User: The target is the ThiamineS protein from Staphylothermus.

Target sequence: MIKVMILPDRKTLIVDKKSIKAKKLLDLLGIDDPDSVALVINDRVIDLDREGENMIKERDKVLMIRQAIGG

Starting binder: GIELNMEYDPETKELEIVIIMEVDGIKLTNIFDLEIDMPPEYIEELGSELRELIELYKNQPSKLISKQLDLFSKPPSEQLEYIKRLKEEAQQ

All structures and outcomes here come from computation, with no affinity measured.

Is the predicted effect of the binder replacements Leu28 to Gln, Asp33 to Ser and Leu69 to Ala enhancing, neutral or detrimental?

Model: Strongly detrimental, so the starting binder remains the parent. On the binder's third strand, Gln28 gives up target Val15, and on its second helix, Ala69 loses target Lys11. Gln28 and Ser33 gain hydrogen bonds to the target backbone, but these apparently cannot repay the lost nonpolar contact.

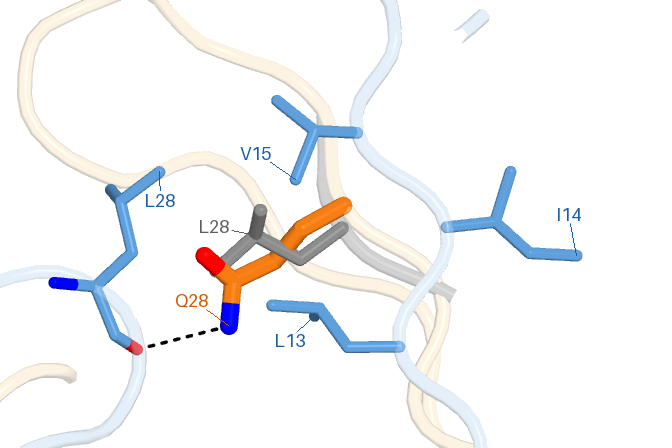
Leu28 to Gln near target Leu13 and Val15, with the old side chain gray, the new orange and target residues blue. Here and below, any dashes link polar atoms that lie close in one sampled model; the text goes by what most predictions agree on, which may be fewer bonds.

User: How do Asn30 to Leu, Asp33 to Asn and Ser62 to Lys change predicted affinity?

Model: They raise it, and this mutant becomes the parent. On the third strand, Leu30 trades a hydrogen bond to target Lys11 for hydrophobic packing against Leu13. On the second helix, Lys62 reaches the target as serine did not, forming a salt bridge with Asp27. Either could explain the gain; Asn33 makes no lasting contact.

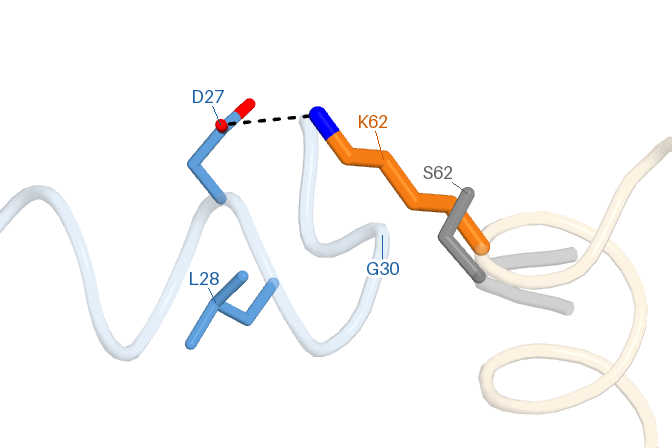
Ser62 to Lys beside target Asp27 and Leu28.

User: Is modelled binding lower or higher after Leu28 to Met, Leu69 to Phe and Phe72 to Tyr?

Model: Lower, so the parent stays. Met28 lets go of target Val15, perhaps fitting that hydrophobic patch less well than leucine. Phe69 adds packing against target Ile6 and Arg66, but farther along the helix Tyr72 has no stable contact, and Ser73 loses its hydrogen bonds to target Asp9 and Lys11.

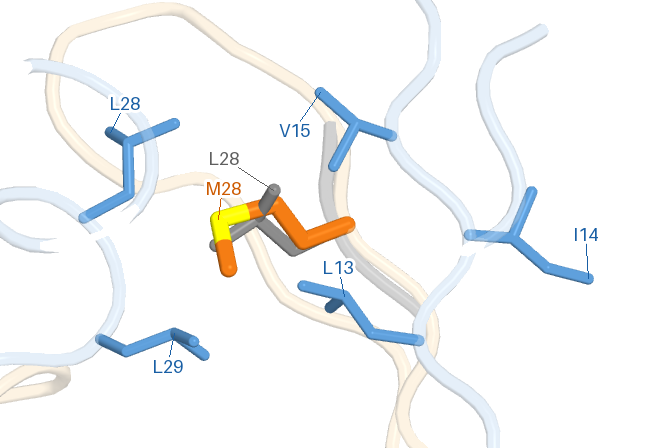
Leu28 to Met among target Leu13, Val15 and Leu28.

User: Are Ile26 to Gln, Thr29 to Arg and Phe32 to Tyr predicted to make the binder engage more strongly?

Model: No, much less strongly. All three third-strand positions keep their partners, including the backbone hydrogen bond from position 29 to target Ile14, so the contacts explain little. Polar Gln26 may suit target Leu28 less well than isoleucine.

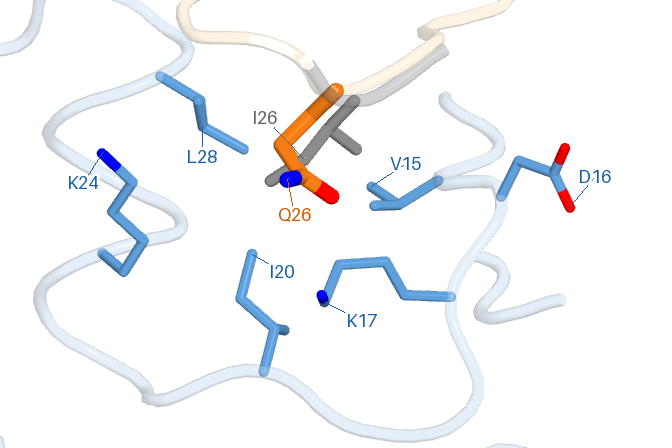
Ile26 to Gln near target Lys17 and Leu28.

User: What affinity change is expected from Val23 to Lys, Lys27 to Pro and Phe32 to Asp?

Model: A large decrease, even though Asp32 forms a salt bridge with target Lys11. Lys23, on the second strand, puts a charge beside hydrophobic target Leu28. Pro27 retains a backbone bond to target Asp16, but proline may strain the strand.

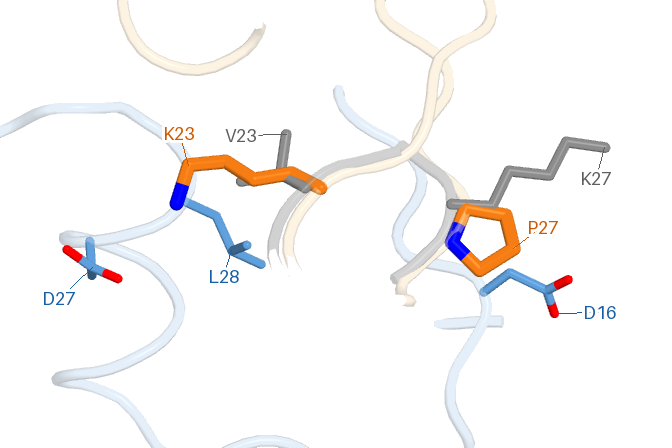
Lys27 to Pro and Val23 to Lys, with target Asp16 and Leu28.

User: How would you classify the predicted effect of Ile26 to Tyr, Phe32 to Arg and Phe72 to Trp?

Model: Detrimental. Tyr26 extends to target Ile20 and Lys24, and Trp72 settles against target Lys11. However, Leu69 and Ser73 lose that lysine and Arg32 brings a positive charge to it, which may outweigh the added packing.

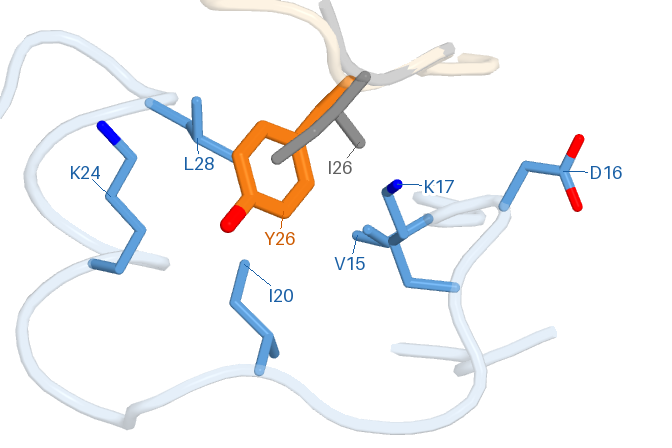
Ile26 to Tyr among target Lys17, Ile20, Lys24 and Leu28.

User: What do Phe32 to Trp, Ser66 to Tyr and Phe72 to Met do to computed affinity?

Model: They lower it. Ser66, on the second helix, only grazes target Leu29 and Gly30, and tyrosine meets target Gly71 instead. Trp32 and Met72 both lie against target Lys11 while Leu69 shifts from it to Ile6, possibly through crowding.

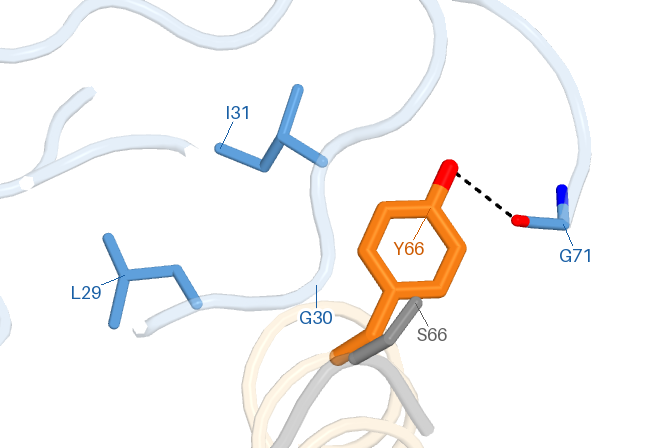
Ser66 to Tyr with target Leu29, Gly30 and Gly71.

User: Does predicted binding go down or up with Leu30 to Tyr, Leu69 to His and Asp70 to Arg?

Model: Down. Tyr30 still meets target Leu13, and His69 swaps packing for a hydrogen bond to target Lys11. The likeliest cost is at helix position 70, where reversing the charge removes the salt bridge with target Arg66.

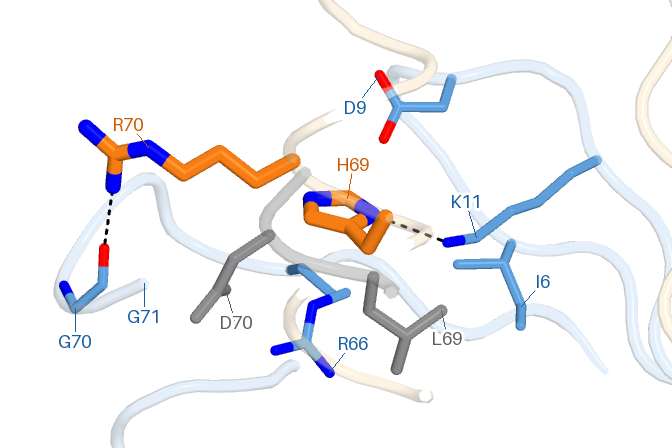
Leu69 to His and Asp70 to Arg near target Lys11 and Arg66.

User: Will Ile54 to Met, Ile65 to Val and Ser66 to Asn give stronger engagement in the model?

Model: Yes, and this mutant is the new parent. Asn66 hydrogen-bonds to the backbone of target Leu29 and rests against Gly30, plausibly because its amide reaches farther than serine's hydroxyl. Neighboring Val65 keeps target Leu29, while Leu69 moves from target Lys11 onto Ile6 and Arg66. Met54, in the first helix, makes no lasting target contact. No replacement can be credited alone.

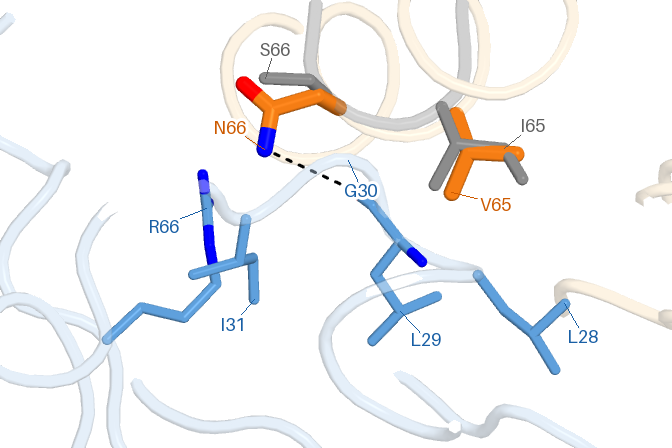
Ser66 to Asn and Ile65 to Val beside target Leu29 and Gly30.

User: What is the expected affinity change for Asp24 to Asn, Thr29 to Ile and Leu69 to Ala?

Model: A large drop, leaving the parent in place. Neutralizing Asp24, in a binder loop, removes its salt bridge with target Lys24, and Ala69 seems too short to cover target Ile6 and Arg66. Ile29 adds packing against target Ile14, apparently too little to compensate.

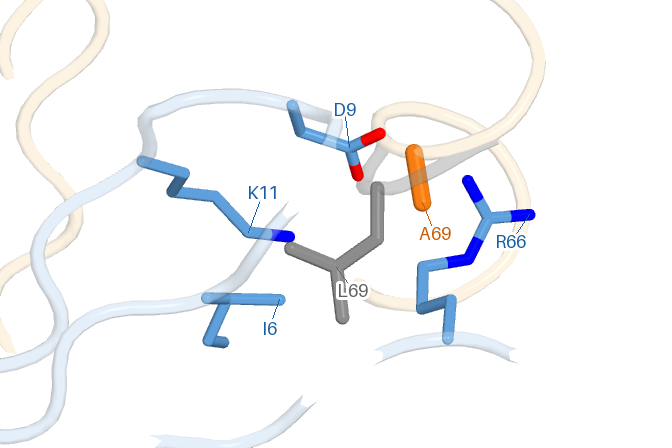
Leu69 to Ala near target Ile6 and Arg66.

User: Enhancing, neutral or detrimental: what is predicted for Lys27 to Arg, Ile31 to Val and Asn66 to Trp?

Model: Strongly detrimental. Trp66 spreads over hydrophobic target residues including Ile6, Ile31, Val37 and Met64, but forfeits the hydrogen bond to Leu29. Arg27 and Val31 keep their backbone bonds yet lose packing against target Asp16 and Thr12. Those losses may matter more than the broader contact.

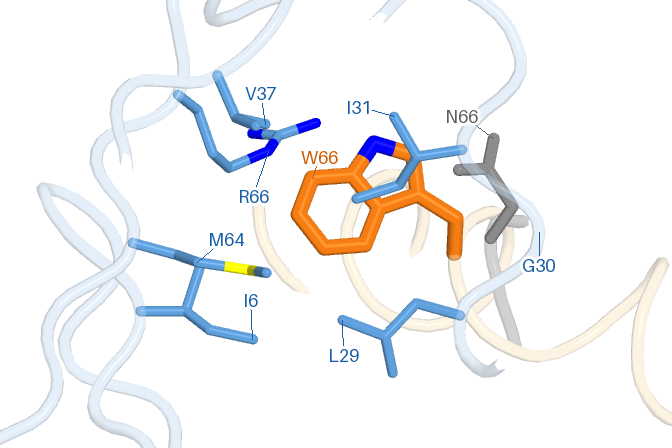
Asn66 to Trp among target Ile6, Leu29, Ile31, Val37 and Met64.

User: How does predicted affinity respond to Phe32 to Ala, Lys62 to Phe and Leu69 to Ala?

Model: It falls. The binder shifts on the target, and Phe62 lies against target Leu29, Ile31, Val37 and Arg66, with the Asp27 salt bridge gone. Ala32 still touches target Lys11, but Ala69 loses Ile6. The movement makes the cause hard to assign.

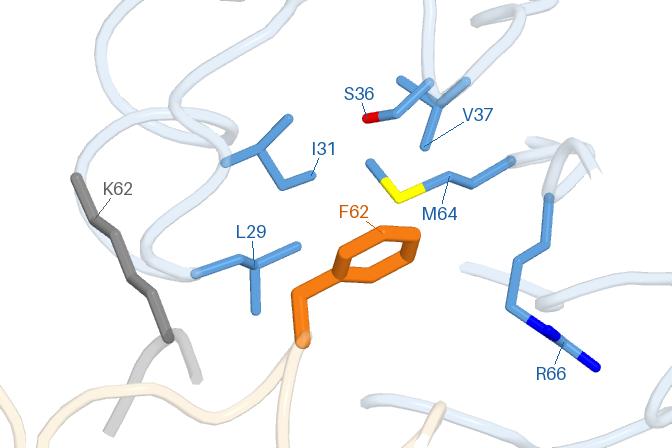
Lys62 to Phe near target Leu29, Ile31 and Val37, with the old binder overlaid on the new pose.

User: Is computed binding weaker or stronger after Asp24 to Tyr, Leu28 to Phe and Ser73 to Asp?

Model: Weaker. Phe28 retains all of leucine's partners, and Asp73 forms salt bridges with target Lys11 and Arg66, though it also approaches negatively charged Asp9. Tyr24 exchanges the salt bridge with target Lys24 for a hydrogen bond to Asp27, and Asn66 loses its hydrogen bond, both plausible costs.

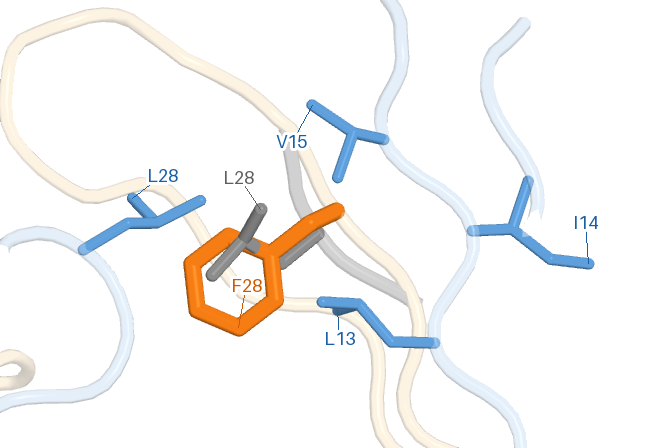
Leu28 to Phe among target Leu13, Val15 and Leu28.

User: Should Phe32 to Arg, Leu69 to Trp and Ser73 to Asp tighten the modelled interaction?

Model: No, they weaken it greatly. Trp69 reaches target Leu29, Ile31 and Met64, but Asn66 loses its bond to Leu29, perhaps displaced by the ring. Asp73 pairs with target Arg66, yet like charges meet twice: Arg32 with target Lys11, and Asp73 with target Asp9.

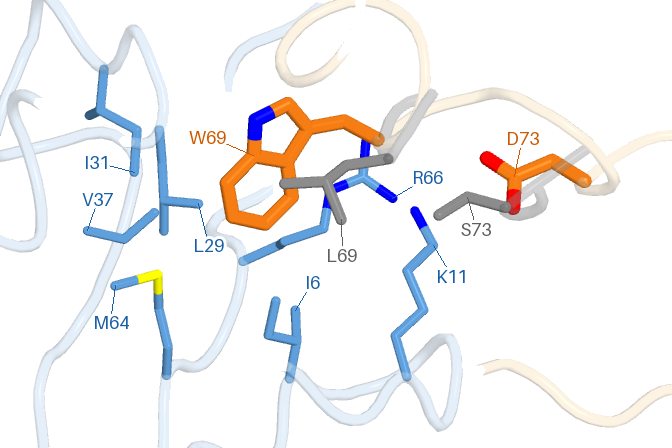
Leu69 to Trp and Ser73 to Asp, with target Ile6, Lys11, Leu29 and Arg66.

User: What should we expect for affinity after Glu3 to Asp, Val23 to Asp and Leu28 to Ile?

Model: A large predicted decrease. Position 3, on the first strand, has no regular target contact either way. Asp23 largely withdraws from target Leu28, and Ile28 keeps target Leu13 but loses Val15 and Leu28. This patch seems to need both nonpolar character and the right shape.

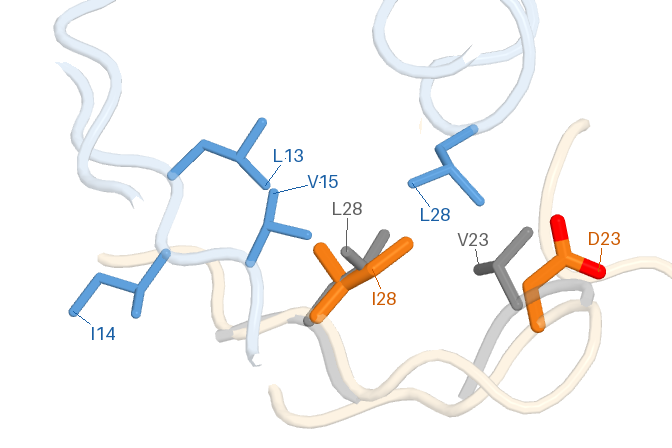
Leu28 to Ile and Val23 to Asp near target Leu13, Val15 and Leu28.

User: How do the predictions class Leu30 to Val, Leu69 to Tyr and Ser73 to Gly?

Model: As strongly detrimental. The shorter Val30 touches target Lys11 instead of Leu13. Tyr69 adds contact with that lysine, but Gly73 loses the hydrogen bond to it and may loosen the helix. The bond from Asn66 to target Leu29 also disappears.

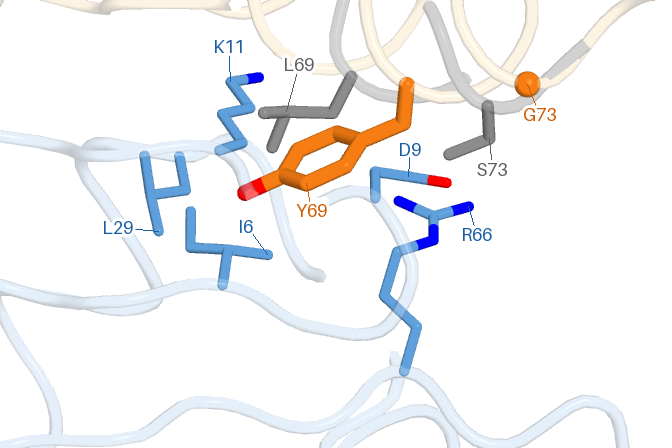
Leu69 to Tyr and Ser73 to Gly near target Ile6, Lys11 and Arg66.

User: How do Ile31 to Val, Lys62 to Leu and Ser73 to Leu alter expected affinity?

Model: They lower it sharply. Leu62 touches target Leu28 but cannot form the Asp27 salt bridge, and Leu73 sits against target Asp9 instead of hydrogen-bonding to Lys11. Val31 again loses side-chain contact with target Thr12. Nonpolar groups appear to be poor substitutes at these two helix positions.

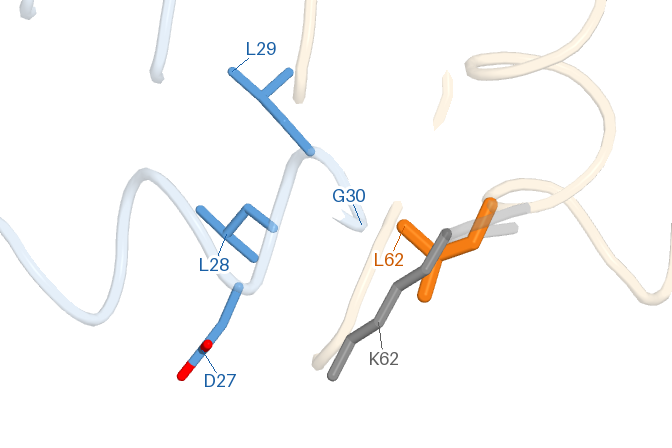
Lys62 to Leu beside target Asp27 and Leu28.

User: Is predicted binding lower or higher after Leu28 to Ser, Asn66 to Ile and Ser73 to His?

Model: Much lower. Small, polar Ser28 only brushes the target's hydrophobic patch, and Ile66 keeps target Gly30 without the hydrogen bond to Leu29. His73 bonds to target Asp9 rather than Lys11, which seemingly does not make up for either loss.

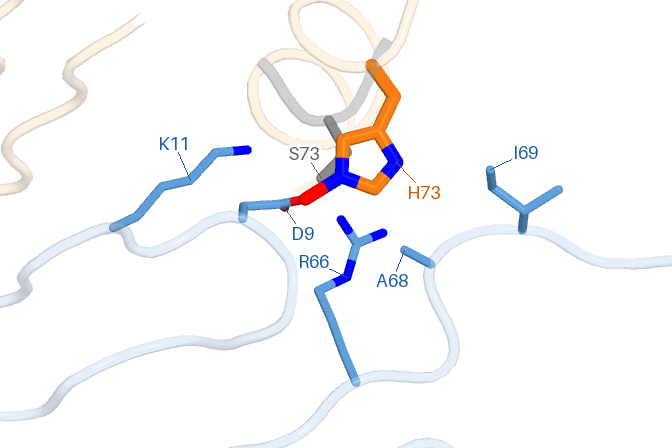
Ser73 to His near target Asp9 and Lys11.

User: Which design is best overall, and what does this target want from a binder?

Model: The best is the current parent, carrying Asn30 to Leu, Asp33 to Asn, Ile54 to Met, Ser62 to Lys, Ile65 to Val and Ser66 to Asn. It is predicted to bind far better than the starting design, with a confidently modelled interface.

Final binder: GIELNMEYDPETKELEIVIIMEVDGIKLTLIFNLEIDMPPEYIEELGSELRELMELYKNQPKKLVNKQLDLFSKPPSEQLEYIKRLKEEAQQ

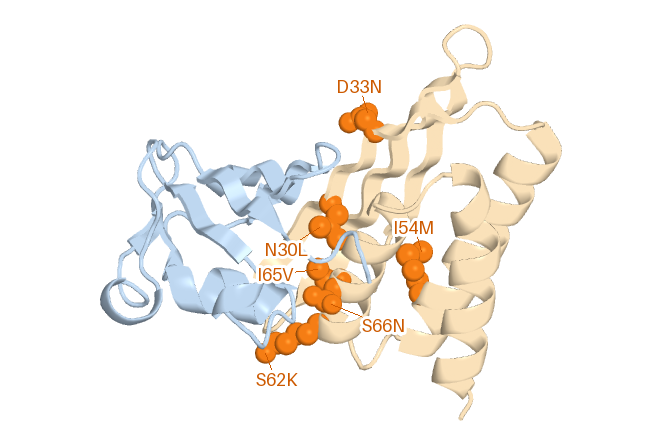
The whole complex, with the target pale blue, the binder pale orange and side chains that differ from the start as orange spheres.

Because replacements come in groups, individual preferences are inferences. The predictions favor a binder strand whose positions 27, 29 and 31 pair with the backbone of target Asp16, Ile14 and Thr12. Beside it, nonpolar Val23, Ile26, Leu28 and Leu30 cover the patch formed by target Leu13, Val15 and Leu28, while Phe32 lies against target Lys11.

On the second helix, they favor medium-sized hydrophobic side chains, with Val65 against target Leu29 and Leu69 against Ile6 and Arg66. Polar partners surround these: binder Asp24, Lys62 and Asp70 form salt bridges with target Lys24, Asp27 and Arg66, respectively, while Asn66 hydrogen-bonds to the target's Leu29 backbone and Ser73 to its Lys11.

The predictions argue against charged or polar groups on the hydrophobic patch, removing those salt bridges, placing arginine beside target Lys11, shrinking Leu69 to alanine, and putting bulky aromatics at 62, 66 or 69, even when they touch more of the target.